Q: What surface of the target does this nanobody cover?

A: The target is an ATP-dependent DNA ligase family protein from an unclassified Paenibacillus. The binder covers a helix with mixed greasy and charged side chains, plus neighbouring strands and loops. All structures and binding outcomes here are computed, not measured.

Q: Here are the sequences, each numbered consecutively rather than by an antibody scheme.

Target: MAPRTSPVIPTGPEWGYQIKWDGVRTLVRLDGNGGVEIFSKRVVPRNDRFPEIVELLSPLRIGACVLDGEIAYFDGKRPNFQRVLVGVNRKKFDDNLIFVAFDMLYDDGEDIRQLPFKDRFAKLAERLPVKTPRLFVTDLMHDGPALWEWVNTREWEGIISKRLDSPYV

Starting binder: QVQLQESGGGLVQAGGSLRLSCAASGITIDEAVLAWYRQTPGKQRERIAIINAGGNTKYVDSVKGRFTISRDDAKNTMYLQMNSLIPEDTAVYYCNLLDLVRGRMQDFWGRGTQVTVSS

Predicted starting complex, target first:
Amino acid sequence: MAPRTSPVIPTGPEWGYQIKWDGVRTLVRLDGNGGVEIFSKRVVPRNDRFPEIVELLSPLRIGACVLDGEIAYFDGKRPNFQRVLVGVNRKKFDDNLIFVAFDMLYDDGEDIRQLPFKDRFAKLAERLPVKTPRLFVTDLMHDGPALWEWVNTREWEGIISKRLDSPYV
Amino acid sequence: QVQLQESGGGLVQAGGSLRLSCAASGITIDEAVLAWYRQTPGKQRERIAIINAGGNTKYVDSVKGRFTISRDDAKNTMYLQMNSLIPEDTAVYYCNLLDLVRGRMQDFWGRGTQVTVSS
């Protein structure tokens, strides 16, 4: 296999880096009382497509919020996008479907999308402190080129570079 | 619990050599990205050498040709061979391990070892 060339990754103290999880971009609304609504990035309801994720999220009692994240199929080795698509056939609940949060858009009904990313991420990490193999906040890393070396050798999809002072777009 | 322990630092005259070691426990290094960083007082920690799980290496220009990072996965240890040392290499040197642990991408750091290069 031919080696991939390294991308140009912005560096400096204003940048943070996260794994680009290869799955389906998902918005999650929690009402604070066990109600869970899952939406596509275009805000199309998706609860019926991902009952495993609804079940995963419904025990949370972390207050009302809107989370931005990814539903991925992850068996501990490598994300598998095609298995996310097949999982909607609902033959049985699939323990390898996971939710990975990376941003928070609303905090107890307050729209926080205009806050800097570093502040939204800090609120997310505070709000969702429980971490399990199937439900977690993705890590915010500070050495993008090092993170790239890790994902590249495993042929994962990539990384996302985020300015820490940016609003949500 | 994951721990990294550096050794091999110390005082050396300019032009000399040192070999730093970093032994890992609580994790195997074979899937990890490994790096050496250094920090001088008042400056940010700088990554100077990196080696991925496939053995490919990269260096910053200031150490290229003089420093060599390596890994011995069987001994669970990485190394930094530092040759042709100059006073500007004086710093605290840290080893770093980056890996996915229990679904979480994590950095692990050693406590650091002082390298002092006298003129």
């Amino acid at each position: 296999m031919a080696p991939r060339t390294s991308p140009v990754i912005p560096t400096g103290p204003e940048w943070g880096y996260q794994i680009k999880w290869d799955g389906v971009r998902t918005l999650v609304r929690l009402d604070g009382n066990g109600g869970v609504e899952i939406f596509s990035k275009r805000v199309v309801p998706r609860n019926d497509r991902f009952p495993e994720i609804v079940e995963l999220l419904s025990p949370l009692r972390i207050g009302a919020c809107v989370l931005d994240g990814e539903i991925a199929y992850f068996d501990g080795k490598r994300p598998n996008f095609q298995r996310v698509l097949v999982g909607v056939n609902r033959k049985k609940f699939d323990d390898n479907l996971i939710f990975v949060a990376f941003d928070m858009l609303y905090d107890d009904g307050e729209d926080i999308r205009q806050l800097p990313f570093k502040d939204r991420f800090a609120k997310l990490a505070e709000r969702l402190p429980v971490k399990t193999p199937r439900l977690f906040v993705t890590d915010l890393m500070h050495d993008g080129p090092a993170l790239w070396e890790w994902v590249n050798t495993r042929e994962w999809e990539g990384i996302i570079s985020k300015r820490l002072d940016s609003p949500y777009v | 619990q994951v721990q990294l322990q550096e050794s091999g630092g110390g005082l050396v005259q300019a032009g000399g050599s040192l070999r730093l070691s970093c032994a890992a426990s609580g994790i195997t290094i074979d899937e990890a990205v490994l790096a050496w960083y250094r920090q001088t007082p008042g400056k940010q920690r700088e990554r100077i050498a990196i080696i991925n799980a496939g053995g490919n290496t990269k260096y910053v220009d200031s150490v290229k040709g003089r420093f060599t990072i390596s890994r011995d996965d069987a001994k669970n240890t990485m190394y930094l061979q530092m040759n042709s040392l100059i006073p500007e290499d004086t710093a605290v040197y840290y080893c770093n391990l980056l890996d996915l642990v229990r679904g979480r991408m994590q950095d692990f750091w050693g406590r650091g070892t002082q390298v002092t290069v006298s003129s």

The starting binder is the current lead. In the first trial, do its mutations Asn52 to Asp and Gly103 to Ala improve predicted affinity?

A: No, predicted affinity is far poorer. The complex cannot be modelled reliably, so the new contacts are unknown. Asn52, in CDR2, hydrogen-bonds to target Glu149, which Asp might repel. Gly103, in CDR3, only grazes the target.

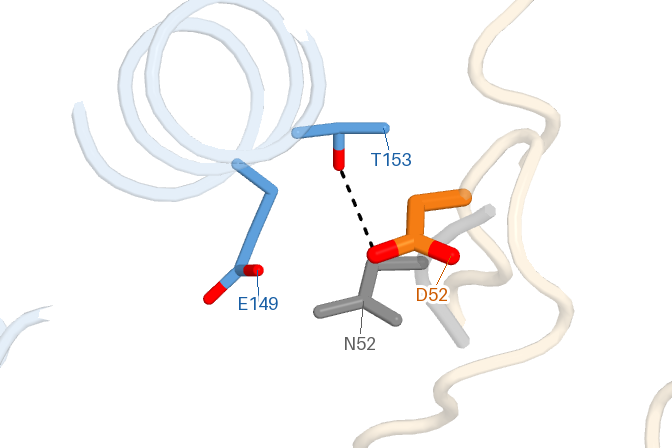
Asn52 to Asp beside target Glu149 and Thr153, with the old side chain gray, the new one orange and target residues blue. These views use one predicted model apiece and draw its polar contacts as dashes; the text goes by what most predictions agree on, which may be fewer bonds.

Q: Are Leu98 to Ile and Asp99 to Tyr a downgrade?

A: Yes, a large predicted downgrade, with no dependable pose. In the current lead, these CDR3 residues meet the target's helix: Leu98 rests on Ala146 and Leu147, while Asp99 hydrogen-bonds to Trp150 and forms a salt bridge with Arg154. Tyr lacks the charge for that bridge.

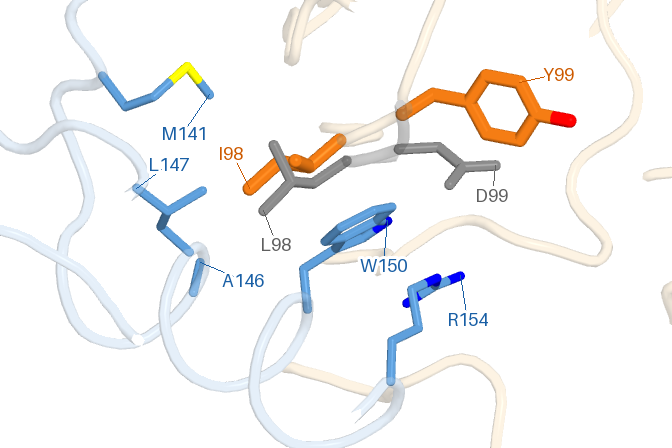
Leu98 to Ile and Asp99 to Tyr near target Ala146, Leu147, Trp150 and Arg154.

Q: Do Gly103 to Met and Arg104 to Ser make a stronger binder?

A: Yes, it is predicted to be stronger and becomes the current lead. Met103 lies against target Phe74 and Phe136, although binder Leu100 loses touch with Phe74 and Trp156. Ser104 trades a salt bridge with target Asp139 for a hydrogen bond and removes a positive charge beside target Lys131. Added packing and reduced repulsion could both contribute.

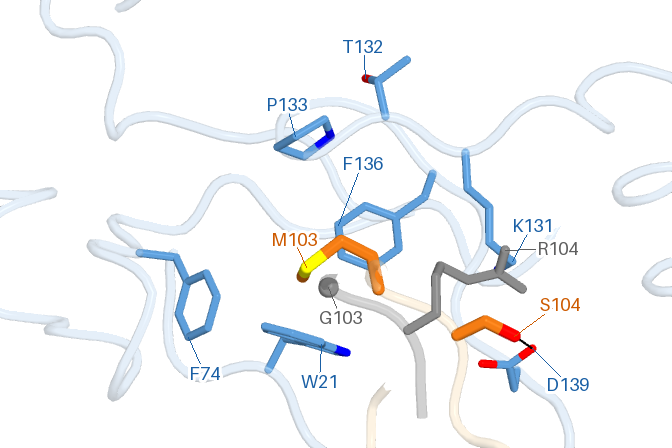
Gly103 to Met and Arg104 to Ser near target Phe74, Lys131, Phe136 and Asp139.

Q: Do Leu98 to Trp and Leu100 to Thr give better affinity than the current lead?

A: No, predicted affinity is far poorer, and the binder's placement is uncertain. Trp may crowd target Ala146, while Thr offers target Trp150 less greasy surface.

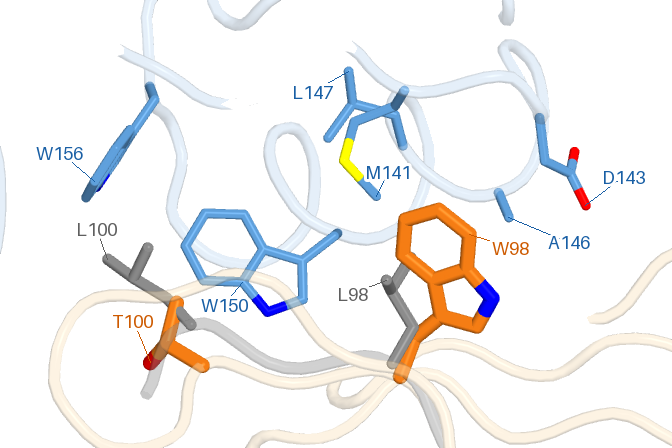
Leu98 to Trp and Leu100 to Thr near target Ala146 and Trp150.

Q: Should Gly54 to Ile, Leu98 to Tyr and Asp99 to Leu count as a downgrade?

A: Yes, a large one in the predictions. Ile54, like Gly, only skims target Thr153. Tyr98 adds contact with target Met141 and Leu147, but Leu99 gives up the bonds to Trp150 and Arg154, which may outweigh that packing.

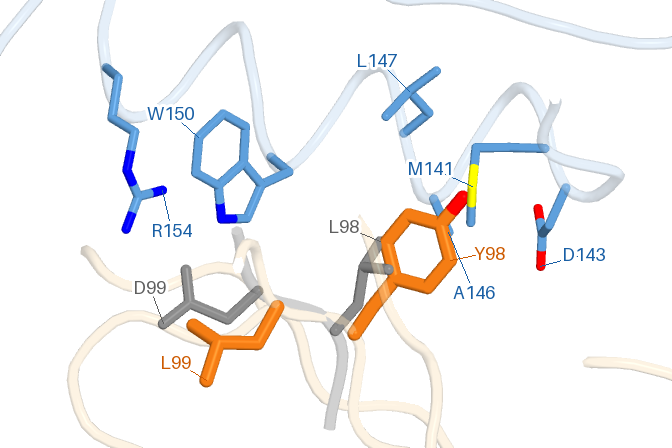
Leu98 to Tyr and Asp99 to Leu near target Met141, Leu147, Trp150 and Arg154.

Q: Is the binder stronger with Glu31 to Asp, Asp99 to Val and Met103 to Gly?

A: No, it is modelled as far weaker. Asp31, in CDR1, keeps the salt bridge to target Arg154. However, Val99 cannot make the acid's bonds, and Gly103 gives up the packing against target Phe74 and Phe136.

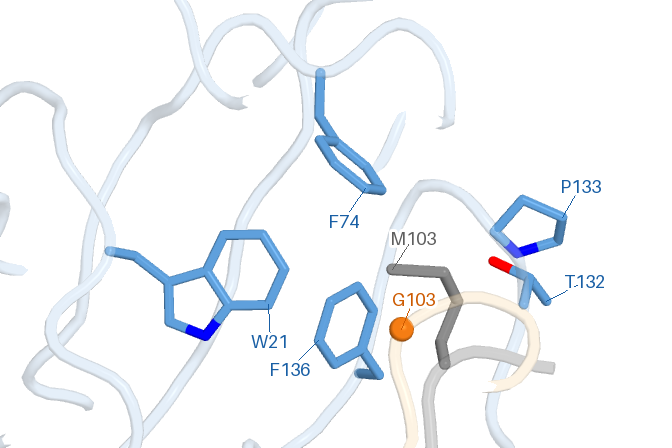
Met103 to Gly near target Phe74 and Phe136.

Q: Does affinity improve with Val33 to Thr, Leu100 to Gln and Ser104 to Leu?

A: No, computed affinity is far poorer. Val33, in CDR1, sits against target Glu149 and Trp150, which the more polar Thr only brushes. Gln100 still meets Trp150 but brings an amide to its ring, and Leu104 loses the hydrogen bond to target Asp139. Any of these could matter.

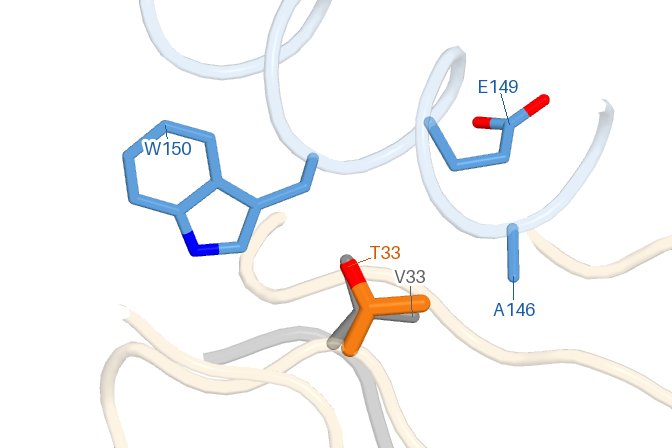
Val33 to Thr near target Ala146, Glu149 and Trp150.

Q: Would Leu98 to Trp with Arg102 to Pro be a downgrade?

A: Yes, a large predicted downgrade, without a trustworthy pose. Arg102 hardly reaches target Lys131, but Pro could restrict the CDR3 backbone. Trp98 may again fit poorly against the helix.

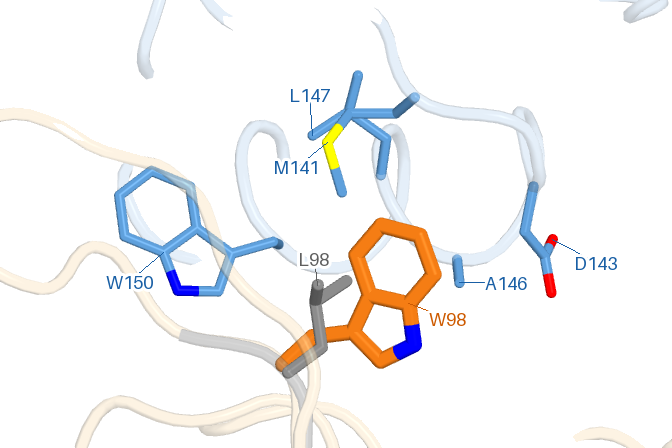
Leu98 to Trp near target Met141, Ala146 and Trp150.

Q: Do Ala53 to Asp, Leu98 to Ile and Leu100 to Ile strengthen binding?

A: No, predicted binding is far weaker, and the pose is unresolved. The original residues lean on target Thr153, Ala146 and Trp150, respectively. Asp brings charge to a packing contact, and Ile branches nearer the backbone than Leu, so either change might spoil the fit.

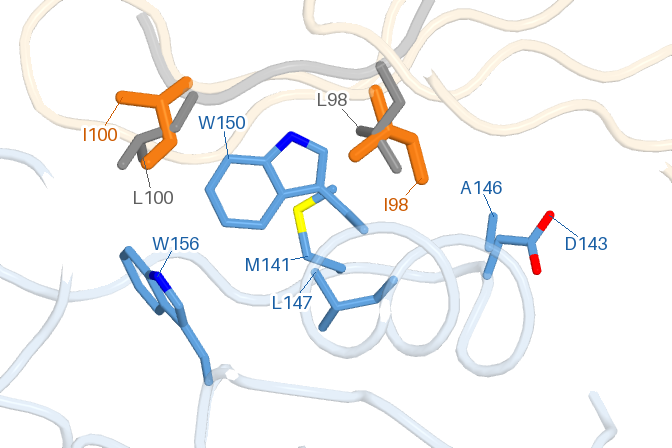
Leu98 to Ile and Leu100 to Ile near target Ala146 and Trp150.

Q: Do Glu31 to Asp and Met103 to Gly, on their own, give better affinity?

A: No, expected affinity is far poorer, even with Asp99 intact. Asp31 keeps its bonds to target Arg154 and adds a backbone hydrogen bond with Trp150. Gly103 loses the packing against both target phenylalanines, making it the likelier cause, though it is not tested alone.

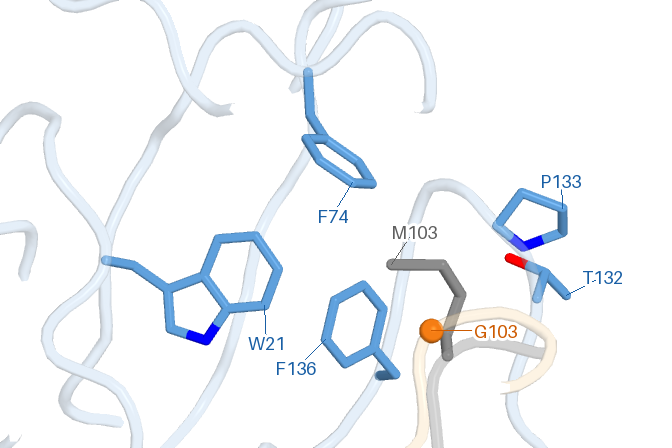
Met103 to Gly beside target Trp21, Phe74 and Phe136.

Q: Are Gly54 to Arg, Thr57 to Ala and Asp99 to Glu a downgrade?

A: No, they are a predicted upgrade and give the new current lead. Arg54 settles against target Thr153, which Gly only grazes. Position 57 makes no lasting contact either way, and Glu99 preserves the bonds to target Trp150 and Arg154. Binder Met103 also reaches target Trp21. The added packing may help, but no single mutation can be credited.

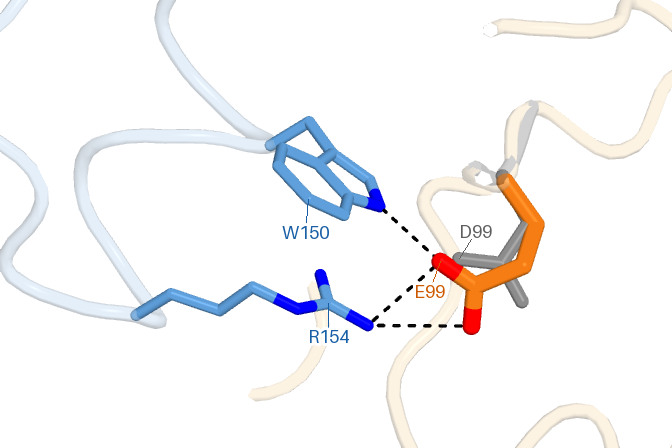
Asp99 to Glu beside target Trp150 and Arg154.

Q: Is the variant with Asn52 to Asp and Lys58 to Ile a stronger binder?

A: No, it is predicted to be far weaker. Both original residues engage target Glu149, Asn by a hydrogen bond and Lys by a salt bridge. Ile58 loses the bridge, and Asp52 puts acid beside acid, probably turning attraction into repulsion.

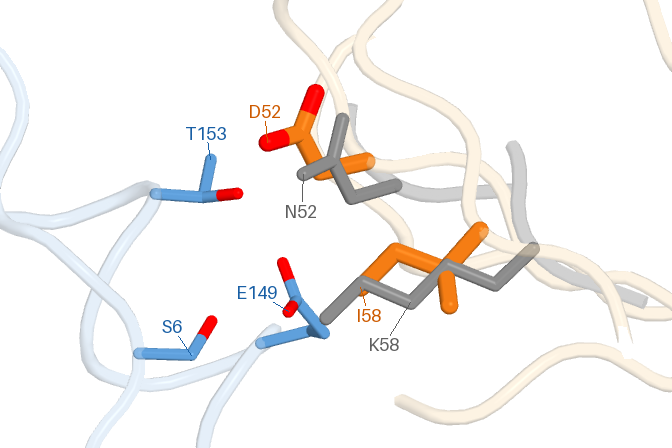
Asn52 to Asp and Lys58 to Ile near target Ser6, Glu149 and Thr153.

Q: Do Ala53 to Thr and Leu98 to Ala raise affinity?

A: No, predicted affinity is far poorer, with no reliable placement. Thr53 might crowd target Thr153, while Ala98 may be too short to cover target Ala146.

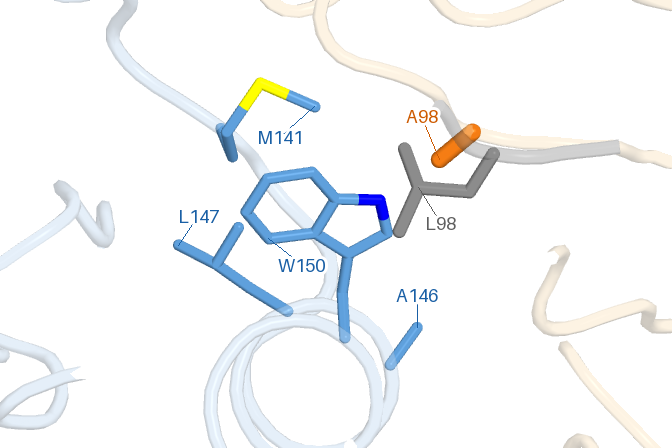
Leu98 to Ala near target Ala146, Leu147 and Trp150.

Q: Should Leu98 to Gly and Glu99 to Ile be considered a downgrade?

A: Yes, a large computed downgrade, and the pose is again uncertain. Gly has no side chain to lay on target Ala146, and Ile cannot replace the acid's bonds to Trp150 and Arg154.

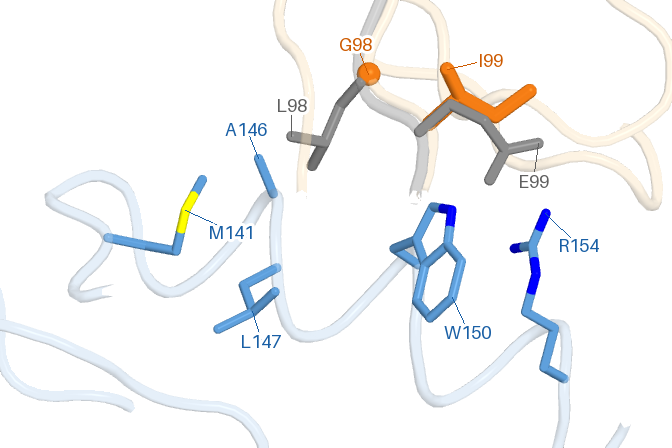
Leu98 to Gly and Glu99 to Ile near target Ala146, Trp150 and Arg154.

Q: Do Leu100 to Met and Asp107 to Phe make a stronger binder?

A: Yes, it is modelled as stronger and becomes the current lead. Flexible Met100 reaches target Trp21 and Trp156 as well as Trp150. Where Asp107 only skims target Met141, Phe covers Met141, Asp143 and Ala146. This broader packing plausibly outweighs the lost hydrogen bond between binder Tyr37 and target Asp143.

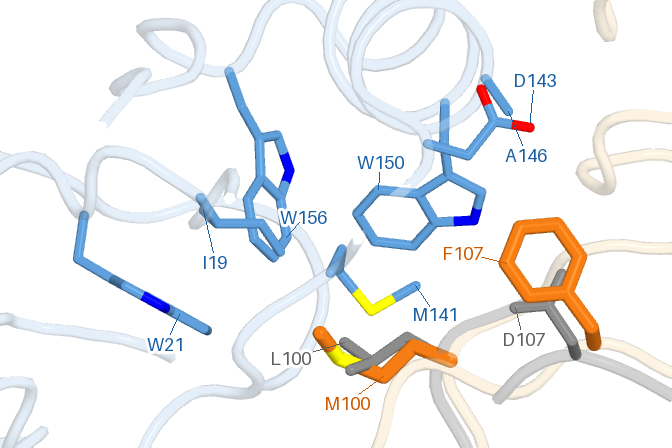
Leu100 to Met and Asp107 to Phe near target Trp21, Met141, Asp143, Ala146, Trp150 and Trp156.

Q: Do Leu98 to Arg and Ser104 to Phe give better affinity?

A: No, predicted affinity is far poorer. Arg98 gains a salt bridge with target Asp143 but leaves Trp150, while Phe104 adds contact with target Phe136. Binder Met100 loses target Trp21, and binder Met105 loses Ile19 and Leu147, suggesting that the larger side chains disturb the loop's fit.

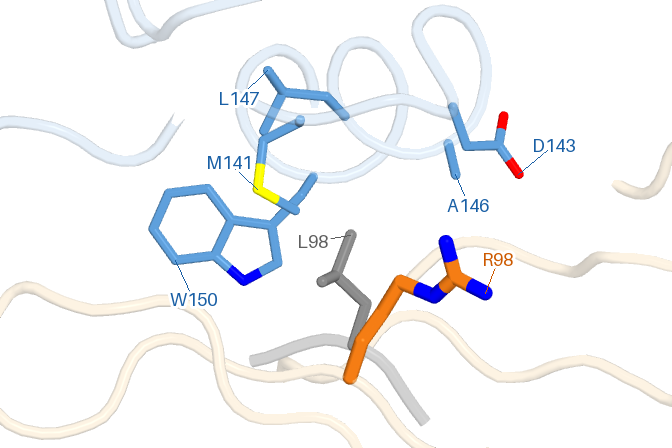
Leu98 to Arg near target Asp143, Ala146 and Trp150.

Q: Which design is best overall?

A: The one carrying Gly54 to Arg, Thr57 to Ala, Asp99 to Glu, Leu100 to Met, Gly103 to Met, Arg104 to Ser and Asp107 to Phe. Its predicted binding is far better than the starting binder's, and its interface is confidently modelled.

Final binder: QVQLQESGGGLVQAGGSLRLSCAASGITIDEAVLAWYRQTPGKQRERIAIINARGNAKYVDSVKGRFTISRDDAKNTMYLQMNSLIPEDTAVYYCNLLEMVRMSMQFFWGRGTQVTVSS

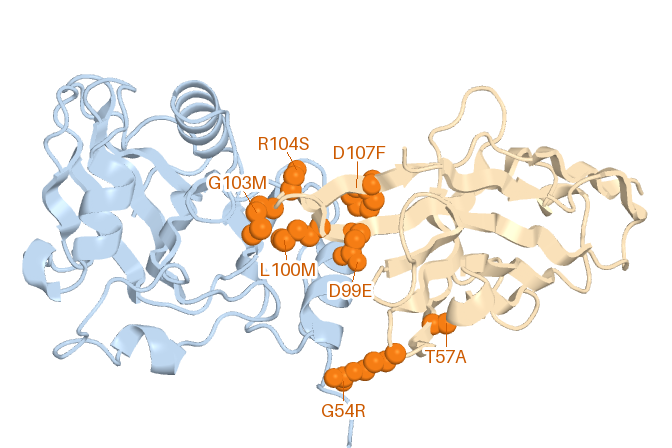
The final complex, with the target pale blue, the binder pale orange and side chains that differ from the start as orange spheres.

Q: What does this target want from a binder?

A: The predictions favor a greasy CDR3 bordered by matched charges. Binder Met100 meets the target's tryptophans, Met103 its phenylalanines, and Met105 and Phe107 the patch around Met141. Leu98 covers target Ala146 and Trp150, and small, polar Ser104 suits the spot beside Lys131.

At the border, they favor acids at binder positions 31 and 99 for target Arg154, and Asn52 and Lys58 for target Glu149. Binder Arg47 pairs with target Asp143, and Arg54 with Glu155.

They disfavor an acid at 52, an uncharged residue at 99, Gly at 103 and every replacement tried for Leu98. These mutations always come with others, so their individual costs remain inferences.